# Reading a binding site: a nanobody against a COQ10-type START domain

This site poses a mixed chemical problem. Positive charge, a greasy patch and a flexible glycine-containing loop lie side by side, so a binder must answer all three at once. The target is the coenzyme Q-binding protein COQ10 START domain-containing protein from Nitrosopumilales, and the binder is a nanobody. The structures and the changes in binding described here are both a computer model's predictions; none of them has been measured.

Target, COQ10 START domain-containing protein: MPKFSLERIIDAKRESVYNIFSDFENFPKLFPQHFPSIRVRSVRNNISVVEEYLRLGDKEFLIMAKHVSNSPTSHDVFVIGGDAKGSIFKEKFLELEKGTKVMVEVDFKIKGKLKISSLFGKNTYEQDYGKILDDFVKNAEN

Starting nanobody, numbered straight along the chain: EVQLVESGGGLVQAGGSLRLSCVASGIIESFNNMAWYRQPPGNERDWVATILGDDTDYADSVKGRFTVSRDNAKNTLYLQMNSLEPEDTATYYCWDWDDSIWGQGTLVTVSS

Predicted structure:
């Protein structure tokens, strides 16, 4: 299903950008319109298993995801259960002379009635994800 | 097509108990990784309890009063609800993490 890449240049230090993008426990407080609920199930080293609601446009996904954090360079998300099971979201953070480049690769697997809705309606997943990314950028730049 | 079907809902007085059941209408991968959610009238769907293998976890609002359990031989998920309060009034849904399937819901009404 949808595969896409996005990138943004953010006027902030890489470590600060990384902290905003990888602090998923704080997402419901900062971005309740995108992440209404997040519950951490387990943490082992740099791997967290998380139950989360994700709103993407007018669609809502209930997922169980494995977050792999290698601060300050990468944050990878593997959907291991729920609505988009099998999806992968990879975030890379490059230090620039001024600012940070965030590169996001998305391999989105959609099943069930969410797939049927996509076939009959507008497929805007890249645009909707871009809006989430823009909100993160705005927050990271304060 | 596989469906999850909840049952056991109804009208109950505050302080009472109900036991909800969730069964599959066909073959699913397993009942190992399941959850209960509820939707109060006019509100969004809220998490109630999760069972992942042998691990259980509960929302703070139901901890100590609700117990999730599973009978894999019968492919049935249960939610035992004790000491019910009017705030527990909601449509209760089972959810299958492995197959990504919602049940159709069973209404629980708790009167004061």
């Amino acid at each position: 299903m949808p595969k896409f890449s996005l990138e943004r240049i953010i006027d902030a230090k890489r470590e600060s950008v990384y902290n905003i993008f990888s602090d998923f426990e704080n997402f419901p407080k900062l971005f309740p319109q995108h992440f209404p609920s997040i519950r951490v199930r387990s943490v082992r080293n740099n791997i967290s298993v998380v139950e989360e609601y994700l709103r993407l446009g007018d669609k809502e996904f209930l997922i169980m995801a494995k977050h792999v954090s290698n601060s300050p360079t990468s944050h990878d998300v593997f959907v291991i259960g729920g609505d988009a099971k099998g999806s992968i979201f990879k975030e890379k953070f490059l230090e620039l002379e001024k600012g940070t480049k965030v590169m996001v690769e998305v391999d989105f697997k959609i099943k069930g009635k969410l797939k049927i809705s996509s076939l009959f309606g507008k497929n805007t997943y890249e645009q909707d994800y871009g809006k989430i990314l823009d909100d993160f950028v705005k927050n990271a730049e304060n | 097509e596989v469906q999850l079907v909840e049952s056991g809902g109804g009208l109950v007085q505050a302080g009472g108990s109900l036991r909800l059941s969730c069964v599959a209408s066909g073959i699913i991968e397993s009942f190992n990784n399941m959850a209960w959610y509820r939707q109060p009238p006019g509100n969004e769907r809220d998490w109630v309890a999760t069972i992942l293998g042998d691990d259980t976890d509960y929302a703070d609002s139901v901890k100590g009063r609700f117990t999730v359990s599973r009978d894999n031989a019968k492919n049935t998920l249960y939610l035992q609800m004790n000491s019910l309060e009017p705030e527990d009034t909601a449509t209760y849904y089972c959810w299958d993490w492995d197959d990504s399937i919602w049940g159709q819901g069973t209404l629980v009404t708790v009167s004061s």

On the target, strands carry Arg39, Arg41, Glu51, Leu62, Ile63, Met64 and Ile80, while Gly82, Asp83 and Lys85 sit in a loop. In the starting model, the binder's CDR2 faces the arginines: Asp57 forms salt bridges with Arg39 and Arg41, Leu52 packs against Arg41 and Met64, and Thr50 hydrogen-bonds to Glu51. In its CDR3, Trp95 and Trp97 cover the greasy patch and Ser100 hydrogen-bonds to Asp83. This is the first working design.

1. How would you describe the impact of Asp57Gln and Trp97Tyr, made together, on binding? Strongly negative, most likely, so the working design stays as it is. Binder Trp97 packs on target Glu51, Leu62, Ile63, Met64 and Gly82 and shares a backbone hydrogen bond with Gly82, while Asp57 pairs with both arginines. The model gives no reliable placement for either new residue. Tyrosine's smaller, more polar ring may fill the greasy patch less well, but the pair cannot show which mutation does the harm.

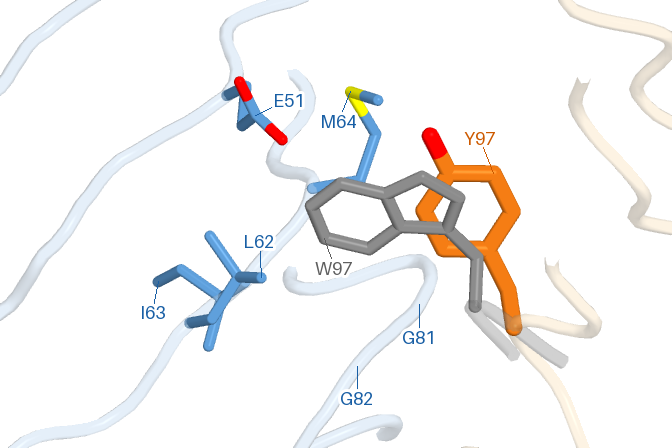
Trp97Tyr in close-up, with the old side chain gray, the new one orange and target residues Glu51, Leu62, Ile63, Met64, Gly81 and Gly82 blue. Throughout, dashed lines are the polar contacts of just the one model drawn; the description keeps to bonds found in a majority of the models.

2. What would you expect if Ser100His were applied to the binder and then tested against the target? Expect much weaker binding, probably; the working design is kept. Ser100, in CDR3, hydrogen-bonds to target Asp83 beside the glycines. Histidine's position is not predicted with confidence, so its contacts are unknown. A likely reason is size: the ring is much bulkier than serine's small side chain.

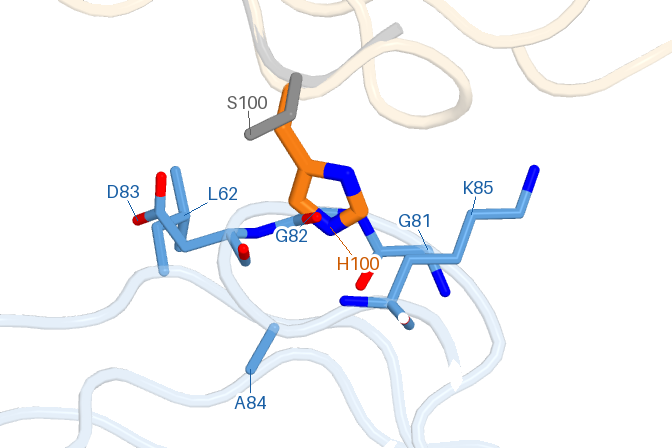
Ser100His laid onto the earlier design's pose, with target residues Leu62, Gly81, Gly82, Asp83, Ala84 and Lys85.

3. Does the Asp57Met candidate retain less affinity for the target than the working design? Yes, it is predicted to retain plainly less, and the mutation is not carried forward. Asp57 sits in CDR2, where its negative charge bridges target Arg39 and Arg41. Methionine has no charge to offer them, which probably accounts for the loss, although the model is unsure where the new side chain goes.

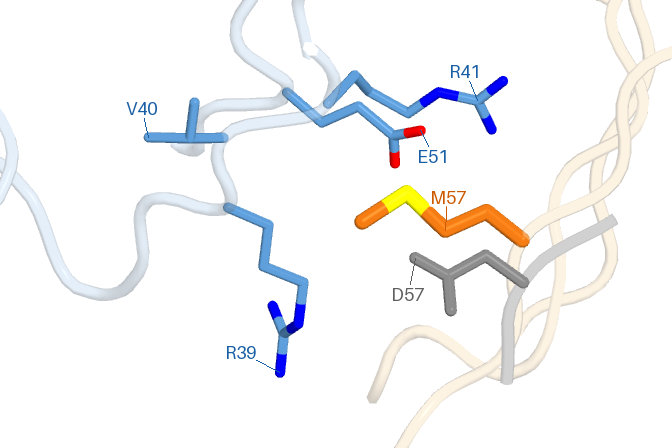
Asp57Met in close-up, with target residues Arg39, Val40, Arg41 and Glu51.

4. What is Trp97Asn likely to do to binding? Likely diminish it severely, so Trp97 stays. This CDR3 tryptophan spans target Leu62, Ile63 and Met64 and also touches Glu51 and Gly82. Asparagine is small and polar, and presumably cannot replace that broad greasy surface. No dependable pose emerges to show what it touches instead.

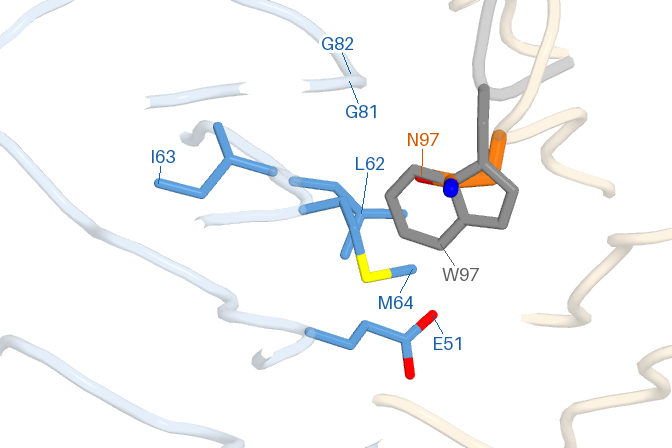
Trp97Asn in close-up, with target residues Glu51, Leu62, Ile63, Met64, Gly81 and Gly82.

5. Would you be able to tell me whether Trp95Thr and Trp97Met, made together, damage the interface between this binder and the target? Yes, predicted binding suffers badly, and both tryptophans remain. Trp95 packs on target Leu62 and Gly82, next to the wider footprint of Trp97. Both replacements lose aromatic surface, a plausible cause, but their shares cannot be separated. Neither new residue is placed with confidence.

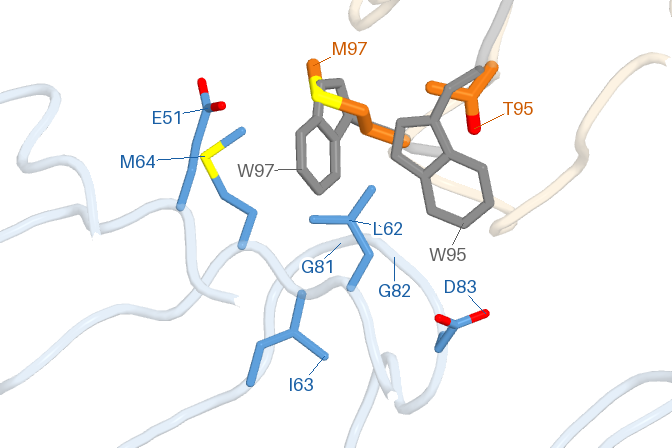
Trp95Thr and Trp97Met laid onto the earlier design's pose, with target residues Glu51, Leu62, Ile63, Met64, Gly81, Gly82 and Asp83.

6. How would you describe the impact of Thr50Val on binding? Negligible, most likely, and the working design keeps its threonine. In CDR2, Thr50 hydrogen-bonds to target Glu51; valine cannot, and makes only slight contact with Arg41. Elsewhere, binder Tyr37 gains a hydrogen bond to Glu51, while Asp57 loses its salt bridge with Arg39 and Ser100 its hydrogen bond to Asp83. These contacts do not explain the even result in any simple way.

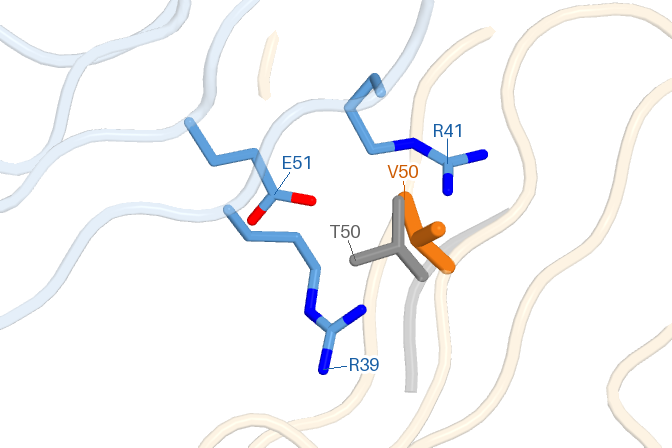
Thr50Val in close-up, with target residues Arg39, Arg41 and Glu51.

7. What would you expect if Asp57Glu and Asp98Trp were applied together and then tested against the target? Expect plainly weaker binding, likely; neither mutation is adopted. Asp57 pairs with target Arg39 and Arg41, and Asp98, in CDR3, lies at the edge of Lys85. Glutamate keeps the charge on a longer side chain, whereas tryptophan removes a negative charge near a lysine. That second change may hurt, but the model places neither residue reliably and the two effects stay tangled.

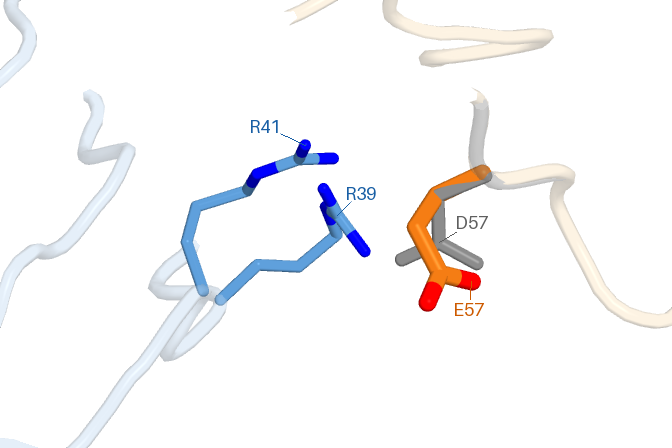
Asp57Glu laid onto the earlier design's pose, with target residues Arg39 and Arg41.

8. Does the Asp57Asn candidate retain less affinity for the target than the working design? Yes, the model expects it to retain plainly less, so Asp57 stays. Asparagine is close to aspartate in size but neutral, and so cannot form the salt bridges with target Arg39 and Arg41. Losing that charge is the likely reason, though the new side chain's position remains uncertain.

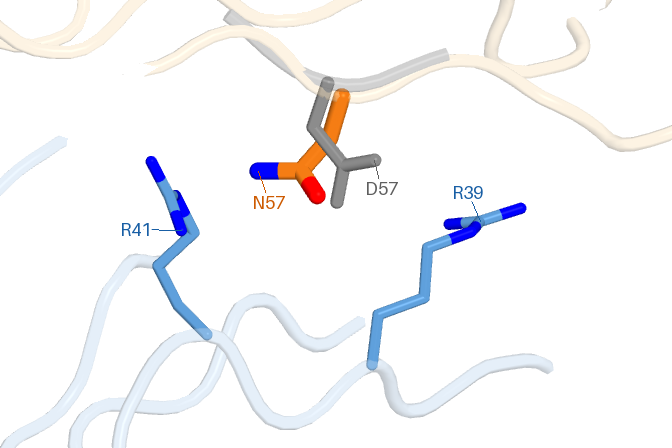
Asp57Asn in close-up, with target residues Arg39 and Arg41.

9. What is Ser100Lys likely to do to binding? Likely diminish it greatly, and the serine is retained. Ser100 hydrogen-bonds to target Asp83. Lysine could in principle attract that acid, yet no trustworthy pose shows it doing so. Its length may be the trouble here, as bulk may be for histidine at the same position.

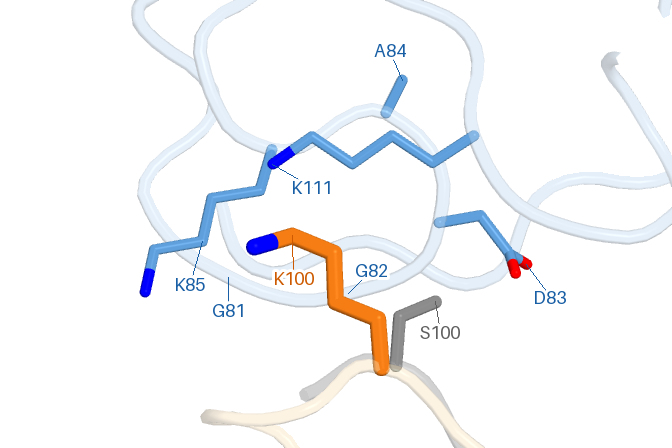
Ser100Lys laid onto the earlier design's pose, with target residues Gly81, Gly82, Asp83, Ala84, Lys85 and Lys111.

10. Would you be able to tell me whether Leu52Phe and Asp55Ser, made together, damage the interface between this binder and the target? No, they likely benefit binding, plainly so, and both enter the working design. In CDR2, Leu52 packs on target Arg41 and Met64; Phe52 packs on Met64 and Ile80. Asp55 only grazes Arg41, whereas Ser55 hydrogen-bonds to it through both backbone and side chain. Thr50 also packs on Glu51, while Glu44 loses its salt bridge with Arg55 and Asp57 its bridge with Arg39. The added greasy and polar contacts probably outweigh those losses, but credit belongs to the pair.

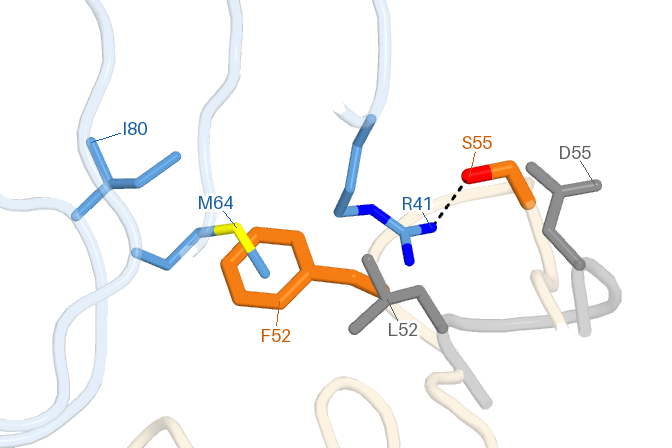
Leu52Phe and Asp55Ser in close-up, with target residues Arg41, Met64 and Ile80.

11. How would you describe the impact of Trp97His on binding? Strongly negative, most likely; the working design keeps Trp97. The tryptophan covers target Leu62, Ile63 and Met64 and reaches Glu51 and Gly82. Histidine is aromatic too, but smaller and more polar, so it probably suits this greasy patch poorly. Its own contacts cannot be read from the model.

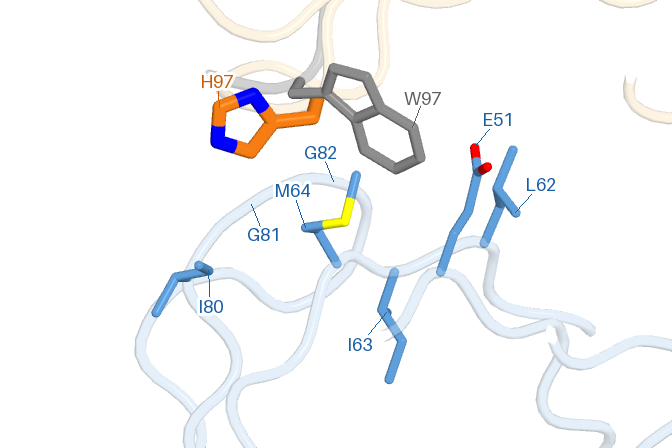
Trp97His in close-up, with target residues Glu51, Leu62, Ile63, Met64, Ile80, Gly81 and Gly82.

12. What would you expect if Thr50Arg and Ser100Ala were applied together and then tested against the target? Expect plainly weaker binding, likely, so both are set aside. Arg50 gains a salt bridge with target Glu51 but brings its positive charge close to Arg41, a probable source of repulsion. Ala100 packs on Gly82 and gives up serine's hydrogen bond to Asp83. Phe52 also loses its packing on Ile80, and Ser55 a hydrogen bond to Arg41. The blame cannot be divided between the two mutations.

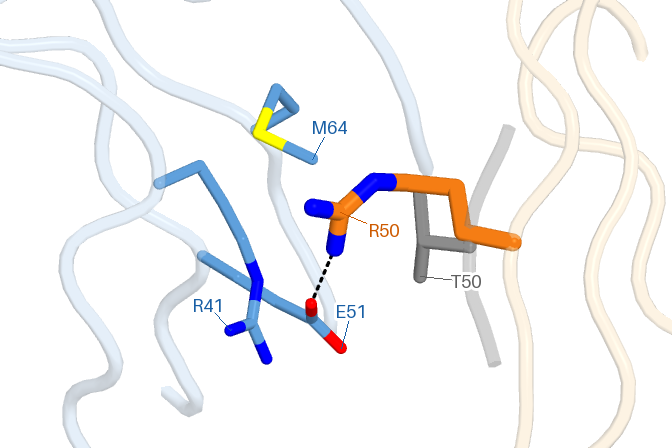
Thr50Arg in close-up, with target residues Arg41, Glu51 and Met64.

13. Does the Asp57Gln candidate retain less affinity for the target than the working design? No, it is predicted to hold plainly more, and Gln57 joins the working design. By this stage Asp57 merely brushes target Arg41, its earlier salt bridges gone. Glutamine packs on Arg41 and its side chain hydrogen-bonds to that residue's backbone. The neutral side chain probably pays off here because there is little charge pairing left to lose.

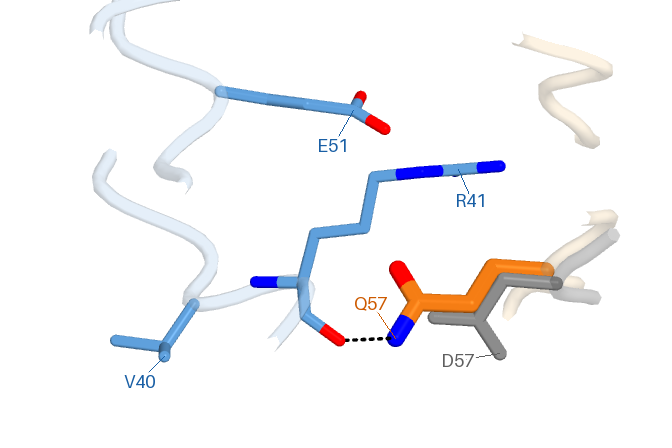
Asp57Gln in close-up, with target residues Val40, Arg41 and Glu51.

14. What is Thr50Asp likely to do to binding? Likely enhance it by a large margin, so Asp50 is carried forward. Thr50 contacts target Glu51; Asp50 instead forms salt bridges with Arg39 and Arg41. Opposite charges meeting is the likely main reason. Around it, Tyr37 gains a hydrogen bond to Glu51, and Phe52 now packs on Arg41 and hydrogen-bonds to it through its backbone.

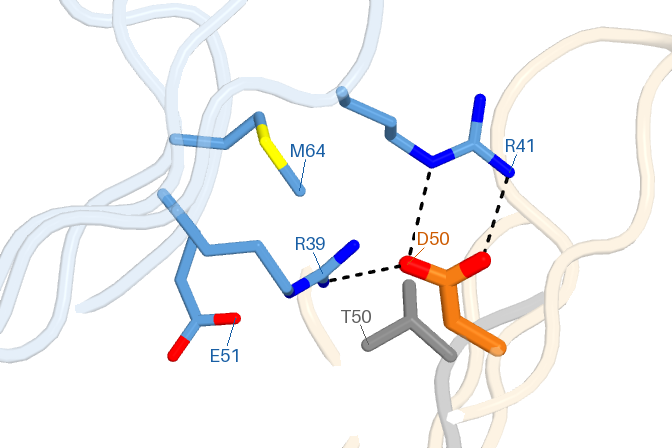
Thr50Asp in close-up, with target residues Arg39, Arg41, Glu51 and Met64.

15. Would you be able to tell me whether Phe52Trp and Asp99Trp, made together, damage the interface between this binder and the target? No, binding likely holds about level, and the working design is left unchanged. Trp52 still packs on target Arg41, Met64 and Ile80, but the backbone hydrogen bond to Arg41 disappears. Residue 99, in CDR3, has no steady target contact before or after. The retained packing may explain the small net effect.

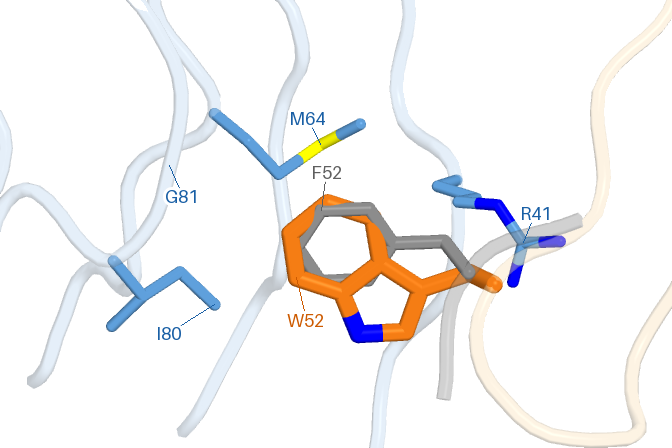
Phe52Trp in close-up, with target residues Arg41, Met64, Ile80 and Gly81.

16. How would you describe the impact of Ser100Tyr on binding? Strongly negative, most likely; Ser100 stays. The serine packs on target Gly82 and hydrogen-bonds to Asp83. Tyrosine also carries a hydroxyl, so its much greater bulk is the likelier problem. The model cannot settle on a pose for it.

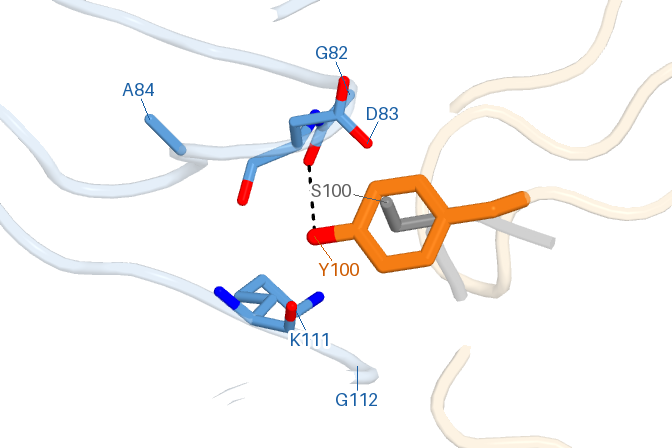
Ser100Tyr in close-up, with target residues Gly82, Asp83, Ala84, Lys111 and Gly112.

17. What would you expect if Thr56Asn were applied to the binder and then tested against the target? Expect roughly unchanged binding, so the threonine is kept. At this CDR2 position, both threonine and asparagine make only marginal contact with target Arg41. One polar side chain replaces another where little is at stake, which probably explains the level result.

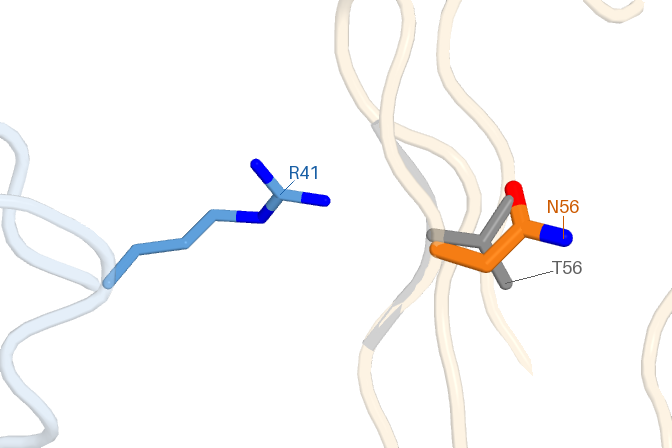
Thr56Asn in close-up, with target residue Arg41.

The best design overall is therefore the one carrying Leu52Phe, Asp55Ser, Asp57Gln and Thr50Asp, and it is predicted to bind far better than the starting nanobody.

Final nanobody: EVQLVESGGGLVQAGGSLRLSCVASGIIESFNNMAWYRQPPGNERDWVADIFGDSTQYADSVKGRFTVSRDNAKNTLYLQMNSLEPEDTATYYCWDWDDSIWGQGTLVTVSS

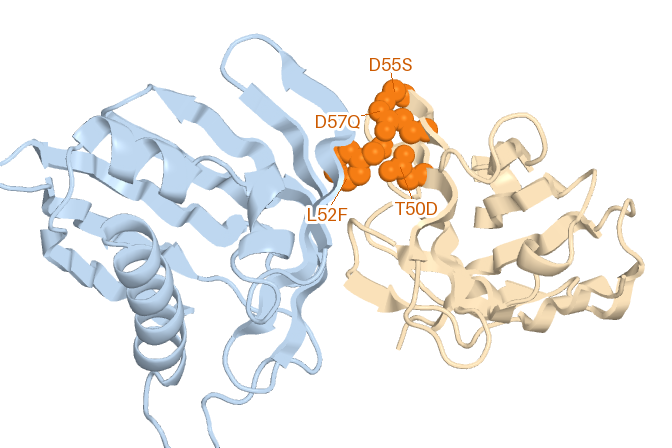
The whole final complex, with the target pale blue, the binder pale orange and the side chains that differ from the start as orange spheres.

What does this target want from a binder? The predictions favor a negative side chain at position 50, facing target Arg39 and Arg41. Valine there is neutral in effect, and arginine, tested only alongside Ser100Ala, does worse. Position 57 depends on its surroundings: aspartate is preferred while it bridges the arginines, and glutamine once that pairing has faded. At position 52, a large aromatic suits Met64 and Ile80, with Ser55 beside it hydrogen-bonding to Arg41, though those two gains came together.

In CDR3, keep Trp97 over the greasy patch of Leu62, Ile63 and Met64, since every replacement tried is predicted to be costly, two of them in combinations. Trp95 probably helps, but it was never changed alone. Keep position 100 small and polar: histidine, lysine and tyrosine all fare badly, while alanine remains unresolved. Acids near Lys85 look sensible, as Asp98 and Glu29 both form salt bridges with it in the final model, but neither was tested by itself. Above all, avoid positive charge beside the arginines and bulk beside Gly82 and Asp83.